# Reading a minibinder interface on the NUMOD4 motif

The target, a NUMOD4 motif from Enterobacteriaceae: MKFLPVVGWEGIYQVNECGDVISLPRVILRRDGTKQRFNGGPLKQFLNTNGYCVVRLSDASNGRREIARVHRLVQKHFYRILMVSPR

The starting design, a 79-residue minibinder: QNNPRLLFFIIRTVIRAALGGSDAEAALRELRRRFRRASRRQLRDLLDDLRELEEMFERYRPNNVEFVRRVIRATRRAL

Modelled complex:
């Protein structure tokens, strides 16, 4: 299954059509000039109180955080296909 | 009663069928069977997701939007 960037989280997370979510390996530069390395890997999925699978998304470079429903990430993965102009 | 992956499967099935990747009538029959096992919350959330999908099809694939509209109608009937 092909992984594509999570919409709005490009360079940080990817998702495939099966609902697998991964973080990408990356290095960020802290404000003090030191580097922090993230190894990447599959994200743990949780059940929220409504019974949906969710993942916790974060961007350490700016403190952005989101709890996202996996099925919605997969839906937005397909939006990239729709946005490609058909002939 | 509630499969946490139900909406994922439904949305993937709708998109594939709407784009001509599978038999649309068979897909709709399968979706109707799954609707009977979905909770009312799942069906309401599905309807919201399907309306967003409809907007994307109207904008980028208008020739294929009617199947999405058929699924929306079927979802409303199941509520």

The binder's first and third helices lie against a helical stretch of the target running from His71 to Met83. The site also takes in target Tyr52 and Arg69 on strands, and Glu17, Cys18 and Asn50 in loops. Every structure and outcome here is computed, and nothing comes from measurement.

Replacements are always in the binder. Each variant is made from the running best, initially the starting design, and compared with it.

## R12L

Problem: What happens when Arg12, in the first helix, becomes leucine?

Solution: R12L is a far poorer predicted binder, with no reliable pose. Arg12 only grazes target Glu17, Cys18 and Phe78, so its contacts explain little, though its charge may matter near the glutamate.

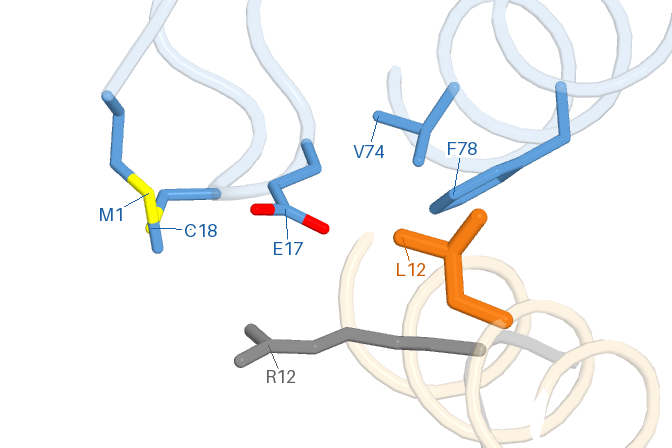
R12L laid onto the earlier pose near target Glu17, Cys18 and Phe78, with the old side chain gray, the new orange and the target blue. Here and below, any dashes link polar atoms that lie close in one sampled model; a bond that most other predictions lack is treated as absent in the text.

## R5L + I15R

Problem: How does the binder fare with leucine in its opening loop and arginine in its first helix?

Solution: The pair is computed to be strongly unfavorable, leaving the pose uncertain. Leucine cannot make Arg5's hydrogen bond to target Gln45, and arginine puts a charge where Ile15 packs against target Phe78. Either could be responsible.

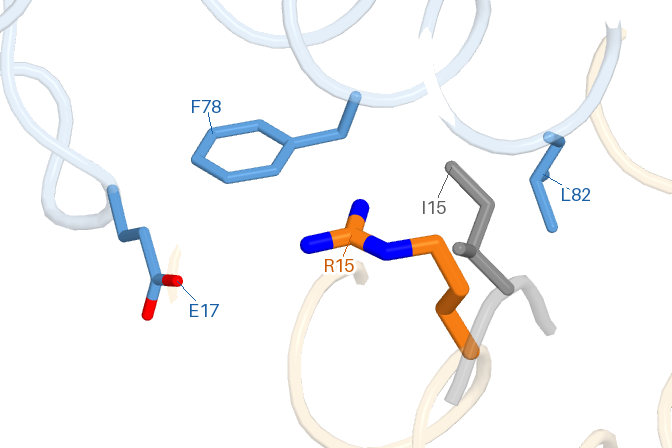
I15R with target Glu17, Phe78 and Leu82.

## R61M

Problem: What does methionine do in the loop after the third helix?

Solution: Predicted binding is much poorer, and no convincing complex forms. Arg61 rests against target Leu82 and Pro86 and hydrogen-bonds to the Leu82 backbone. Methionine's side chain cannot donate that bond, which may explain the loss.

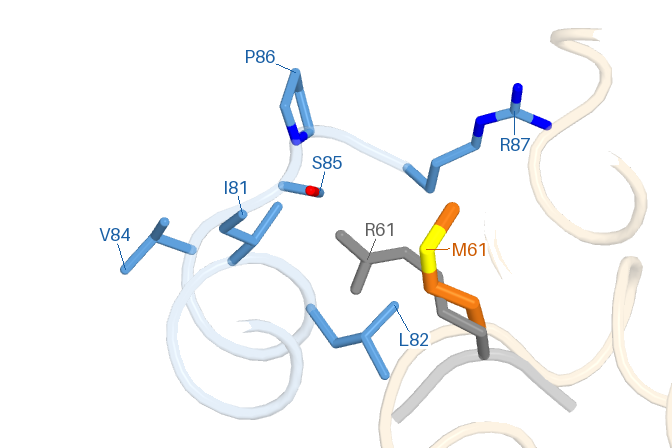
R61M with target Leu82, Ser85 and Pro86.

## D49T + Y60W

Problem: How do threonine and tryptophan suit the third helix?

Solution: This variant is a poorer predicted binder, without a dependable pose. Threonine removes the carboxylate that links Asp49 to target His71 and Arg72, while tryptophan enlarges the ring lying on target Leu82 and Met83. Their effects cannot be separated.

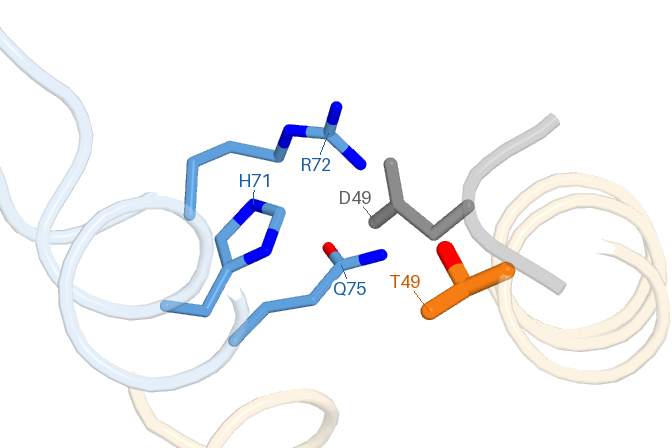
D49T with target His71, Arg72 and Gln75.

## F8A

Problem: What follows when Phe8, in the first helix, shrinks to alanine?

Solution: F8A is computed to be strongly favorable and becomes the running best. Phe8 touches target Glu17, Cys18, His71 and Val74, whereas alanine touches only His71. Binder Asp49 loses its hydrogen bond to that histidine, but binder Arg5 and Arg12 gain salt bridges to target Asp20 and Glu17, respectively. The ring may have kept these charges apart.

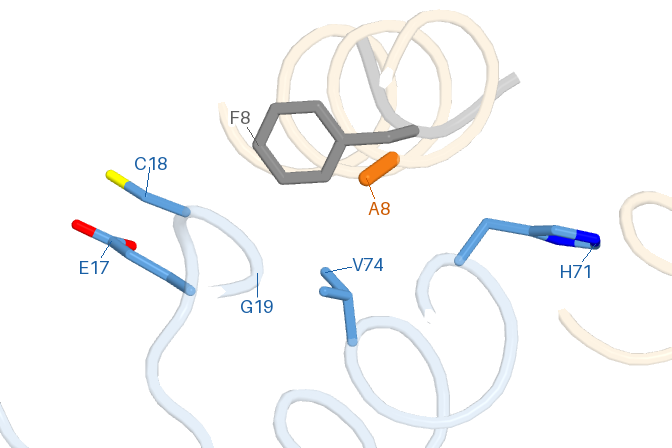
F8A with target Glu17, Cys18, His71 and Val74.

## S22R + A24S

Problem: What comes of replacing Ser22, in a loop, and Ala24, in the second helix?

Solution: The result is a better predicted binder, and both replacements join F8A in the running best. Neither position holds a steady contact with the target, before or after. Binder Arg16 gains a salt bridge to target Glu17, so the benefit may be indirect.

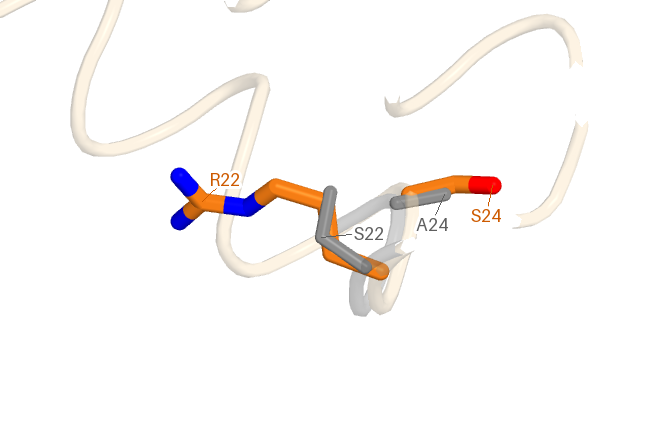
S22R + A24S, with no target residue close enough to draw.

## R5W + E52L

Problem: How does the binder respond to hydrophobic side chains in the opening loop and third helix?

Solution: They are computed to be highly unfavorable, and the binder cannot be placed reliably. In the running best, Arg5 pairs with target Asp20 and hydrogen-bonds to Gln45 and the Cys18 backbone, while binder Glu52 hydrogen-bonds to target Tyr79. Losing either polar anchor could matter.

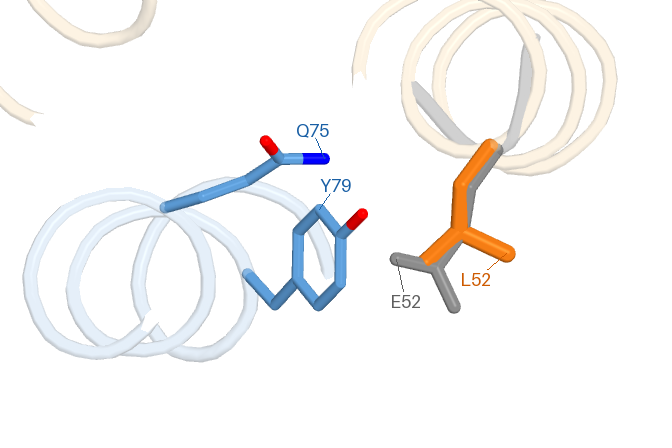
E52L laid onto the earlier pose, with target Gln75 and Tyr79.

## A8T + R12W

Problem: What do threonine and tryptophan do a turn apart in the first helix?

Solution: They make a far poorer predicted binder, with no settled pose. Tryptophan cannot keep Arg12's salt bridge to target Glu17, and branched threonine may crowd target His71. The earlier R12L suggests that losing the arginine could be enough.

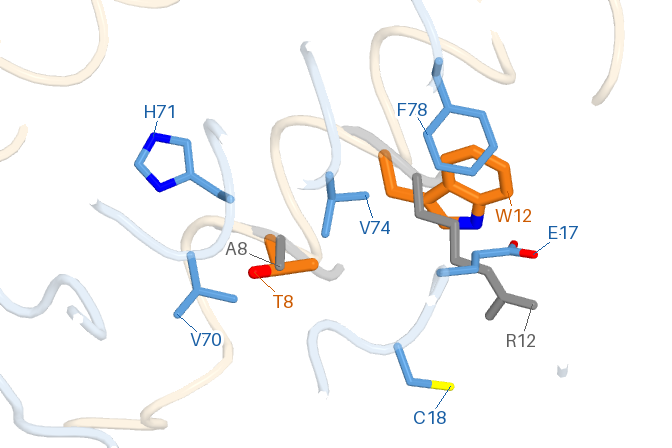
A8T + R12W with target Glu17, His71, Val74 and Phe78.

## R16S + P62R

Problem: What if the first helix loses an arginine and the loop after the third gains one?

Solution: The exchange is computed to be very unfavorable, and the pose becomes uncertain. Serine gives up Arg16's salt bridge to target Glu17. Binder Pro62 has no steady target contact, but its rigidity may shape the loop, so neither replacement can be singled out.

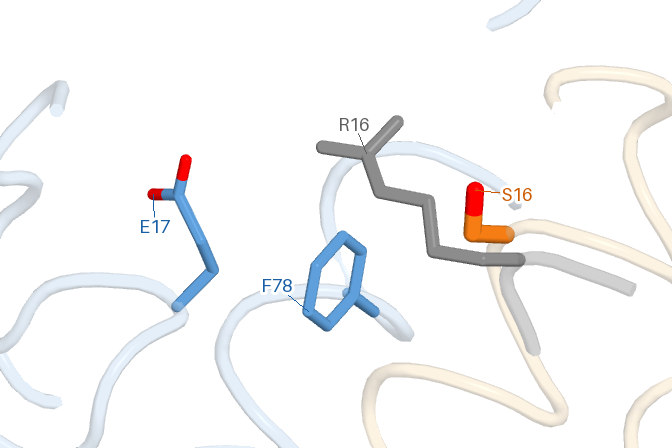
R16S with target Glu17 and Phe78.

## E52M + R61W

Problem: How do methionine in the third helix and tryptophan in the following loop fare?

Solution: Predicted binding is far poorer, with no trustworthy pose. Glu52's hydrogen bond to target Tyr79 is given up, as are Arg61's to the backbone of target Ile81, Leu82 and Ser85. Both new side chains are largely nonpolar and seem ill suited to these roles.

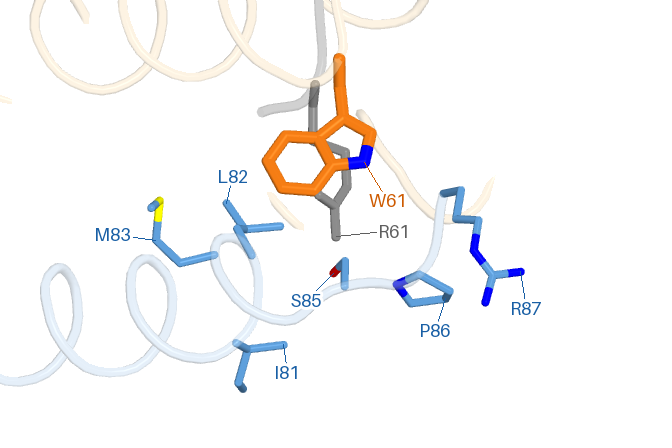
R61W with target Ile81, Leu82 and Ser85.

## F9V

Problem: What happens when Phe9, in the first helix, becomes valine?

Solution: F9V is computed to be favorable and is carried into the running best. Neither side chain touches the target steadily, and binder Pro4 loses contact with target Cys53. The contacts do not account for the gain.

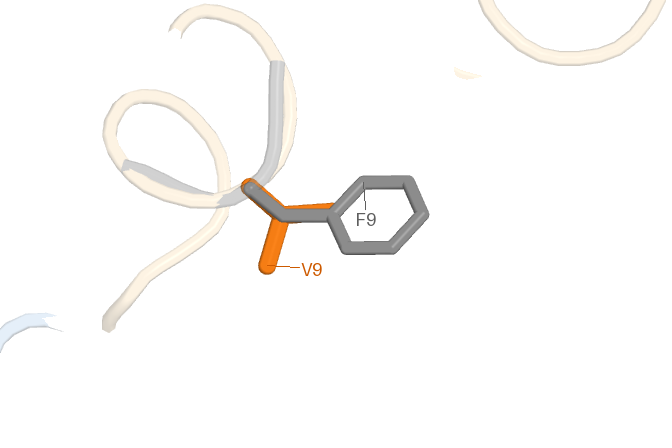
F9V, with no target residue close enough to draw.

## R41K

Problem: How does lysine compare with Arg41 in the third helix?

Solution: R41K is a much poorer predicted binder. Lysine still lies against target Asn50 but drops arginine's hydrogen bond to it. Binder Asp45 also loses its salt bridge to target Arg69, although binder Glu52 gains one to target Arg72. Arginine's shape and hydrogen bonding seem to matter beyond its charge.

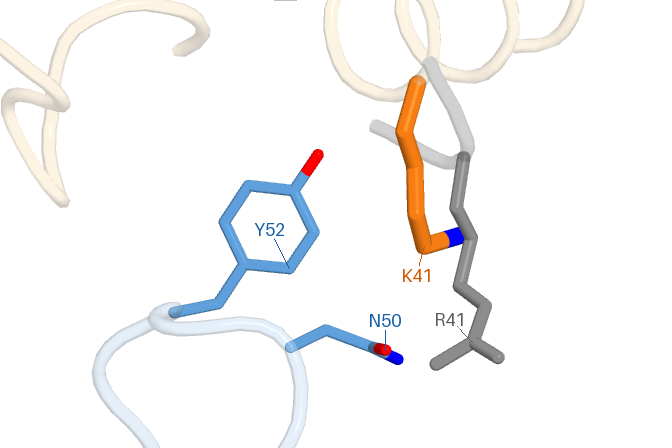
R41K with target Asn50 and Tyr52.

## R5M + R61K

Problem: What do methionine and lysine do in the loops at opposite ends of the interface?

Solution: Together they are computed to be unfavorable. Met5 packs against target Cys53 and Val70, abandoning arginine's links to Cys18, Asp20 and Gln45. Lys61 hydrogen-bonds to the backbone of target Pro86 instead of Leu82. The new contacts apparently do not repay those lost, though each replacement's share is unknown.

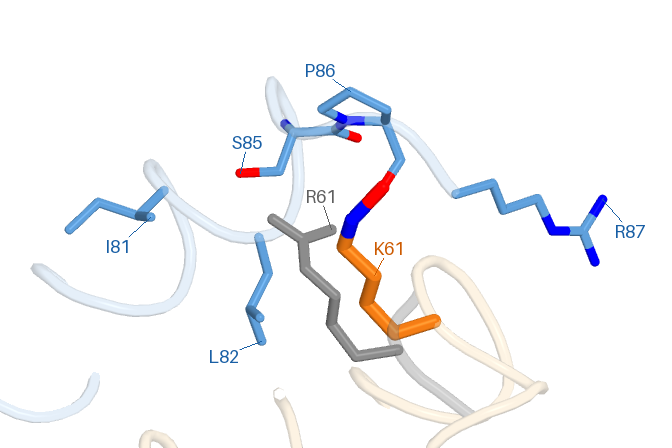
R61K with target Leu82, Ser85, Pro86 and Arg87.

## D45N

Problem: What follows when Asp45, in the third helix, becomes its amide?

Solution: D45N is computed to be strongly unfavorable, and no reliable pose emerges. Asp45 hydrogen-bonds to target Tyr52 and forms a salt bridge with Arg69. Asparagine is similar in size but neutral, which points to a need for the charge.

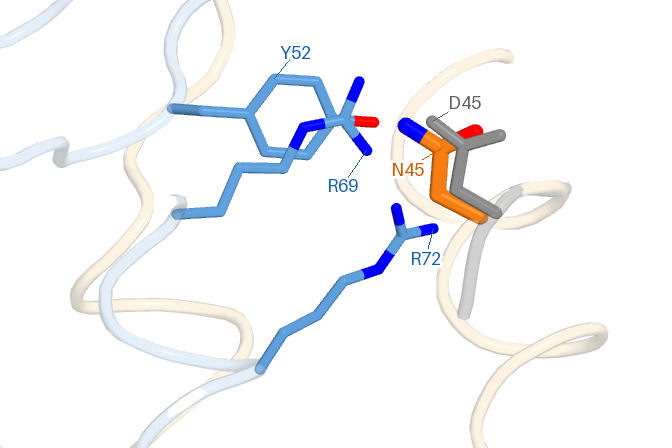
D45N laid onto the earlier pose, with target Tyr52, Arg69 and Arg72.

## L53F

Problem: How does phenylalanine suit position 53 in the third helix?

Solution: It gives a far poorer predicted binder, lacking a clear pose. Leu53 merely brushes target Gln75 and Tyr79, so lost contacts explain little. A rigid ring may crowd the interface or the binder's own helices.

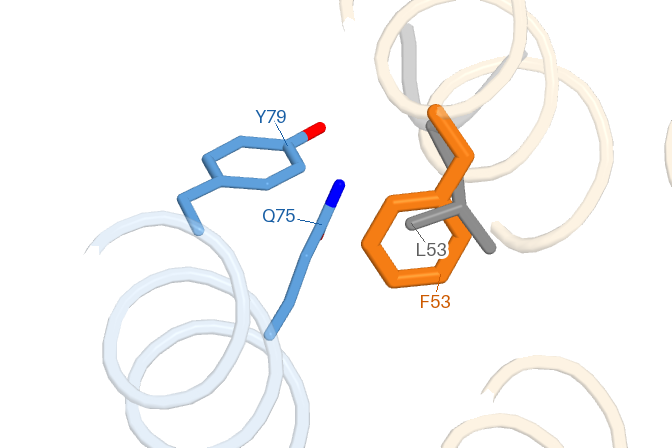
L53F with target Gln75 and Tyr79.

## Q42F + L53Y

Problem: What do aromatic rings do at Gln42 and Leu53, both in the third helix?

Solution: The pair is computed to be very unfavorable, leaving the binder's placement in doubt. Gln42 lies against target Tyr52 and hydrogen-bonds to the Gly51 backbone, a bond phenylalanine's side chain cannot make. Given L53F, a ring at position 53 might also explain the result.

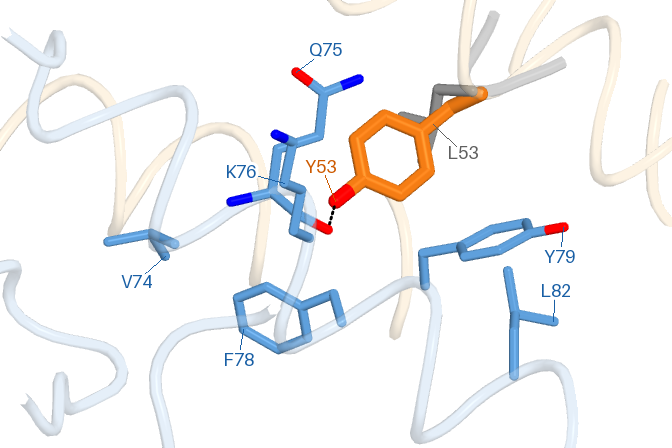
L53Y with target Gln75, Phe78, Tyr79 and Leu82.

## D45E

Problem: What happens when Asp45 grows by a methylene group?

Solution: D45E is a poorer predicted binder. Glutamate keeps the salt bridge to target Arg69 but hydrogen-bonds to His71 instead of Tyr52, and binder Gln42 stops packing against that tyrosine. Since the loss is milder than with asparagine, charge seems to matter most, with length also counting.

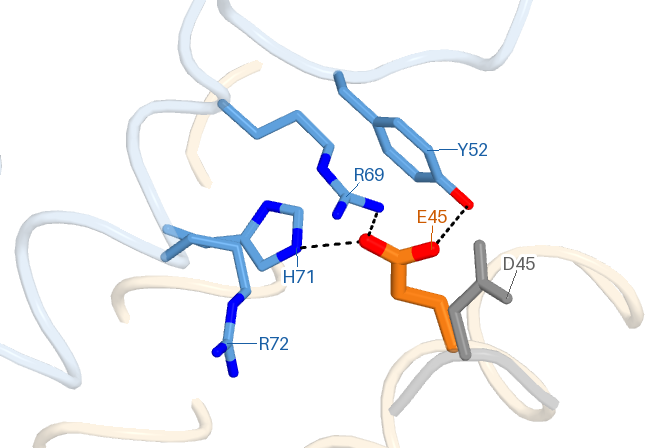
D45E with target Tyr52, Arg69 and His71.

## I11V

Problem: What happens when Ile11, in the first helix, loses a methyl group?

Solution: I11V is computed to be strongly unfavorable. Valine still touches target Gln75, while binder Pro4 loses contact with target Leu47. A looser fit is plausible, but these small shifts do not explain so large a drop.

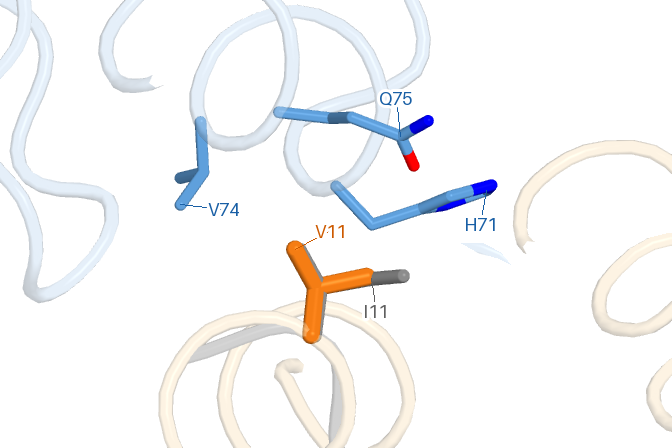
I11V with target His71, Val74 and Gln75.

## What the target wants

The overall best carries F8A + F9V + S22R + A24S and is a far better predicted binder than the start, with a confidently modelled interface.

Its sequence: QNNPRLLAVIIRTVIRAALGGRDSEAALRELRRRFRRASRRQLRDLLDDLRELEEMFERYRPNNVEFVRRVIRATRRAL

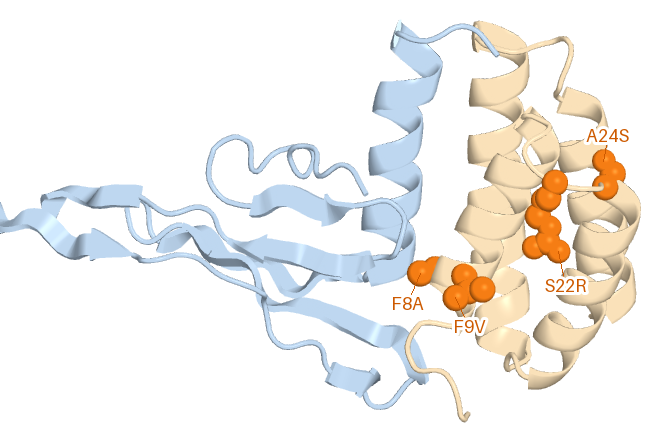
The final complex, with the target pale blue, the binder pale orange and side chains that differ from the start as orange spheres.

Along the first helix and the loop before it, the predictions favor alanine at position 8 beside target His71 and isoleucine at 11 against Gln75. Binder Arg5 meets target Asp20, and binder Arg12 and Arg16 meet target Glu17, although only Arg12 is tested alone.

On the third helix, they favor arginine at 41 for target Asn50, a short acid at 45 for Tyr52 and Arg69, and leucine over a ring at 53. Just beyond, they favor arginine at 61 for the target Leu82 backbone. Binder Gln42, Asp49 and Glu52 add polar links to target Gly51, Arg72 and Tyr79, respectively, though they are replaced only in pairs.

Binder Ile15, Leu19, Met56, Phe57 and Tyr60 cover the hydrophobic patch of target Phe78, Tyr79, Leu82 and Met83 in the model. Away from the interface, the predictions prefer Val9 and the pairing of Arg22 with Ser24. They argue against a bulky ring at position 8, against trading charged contacts for hydrophobic ones, and against assuming that a similar side chain will serve at 11, 41 or 45.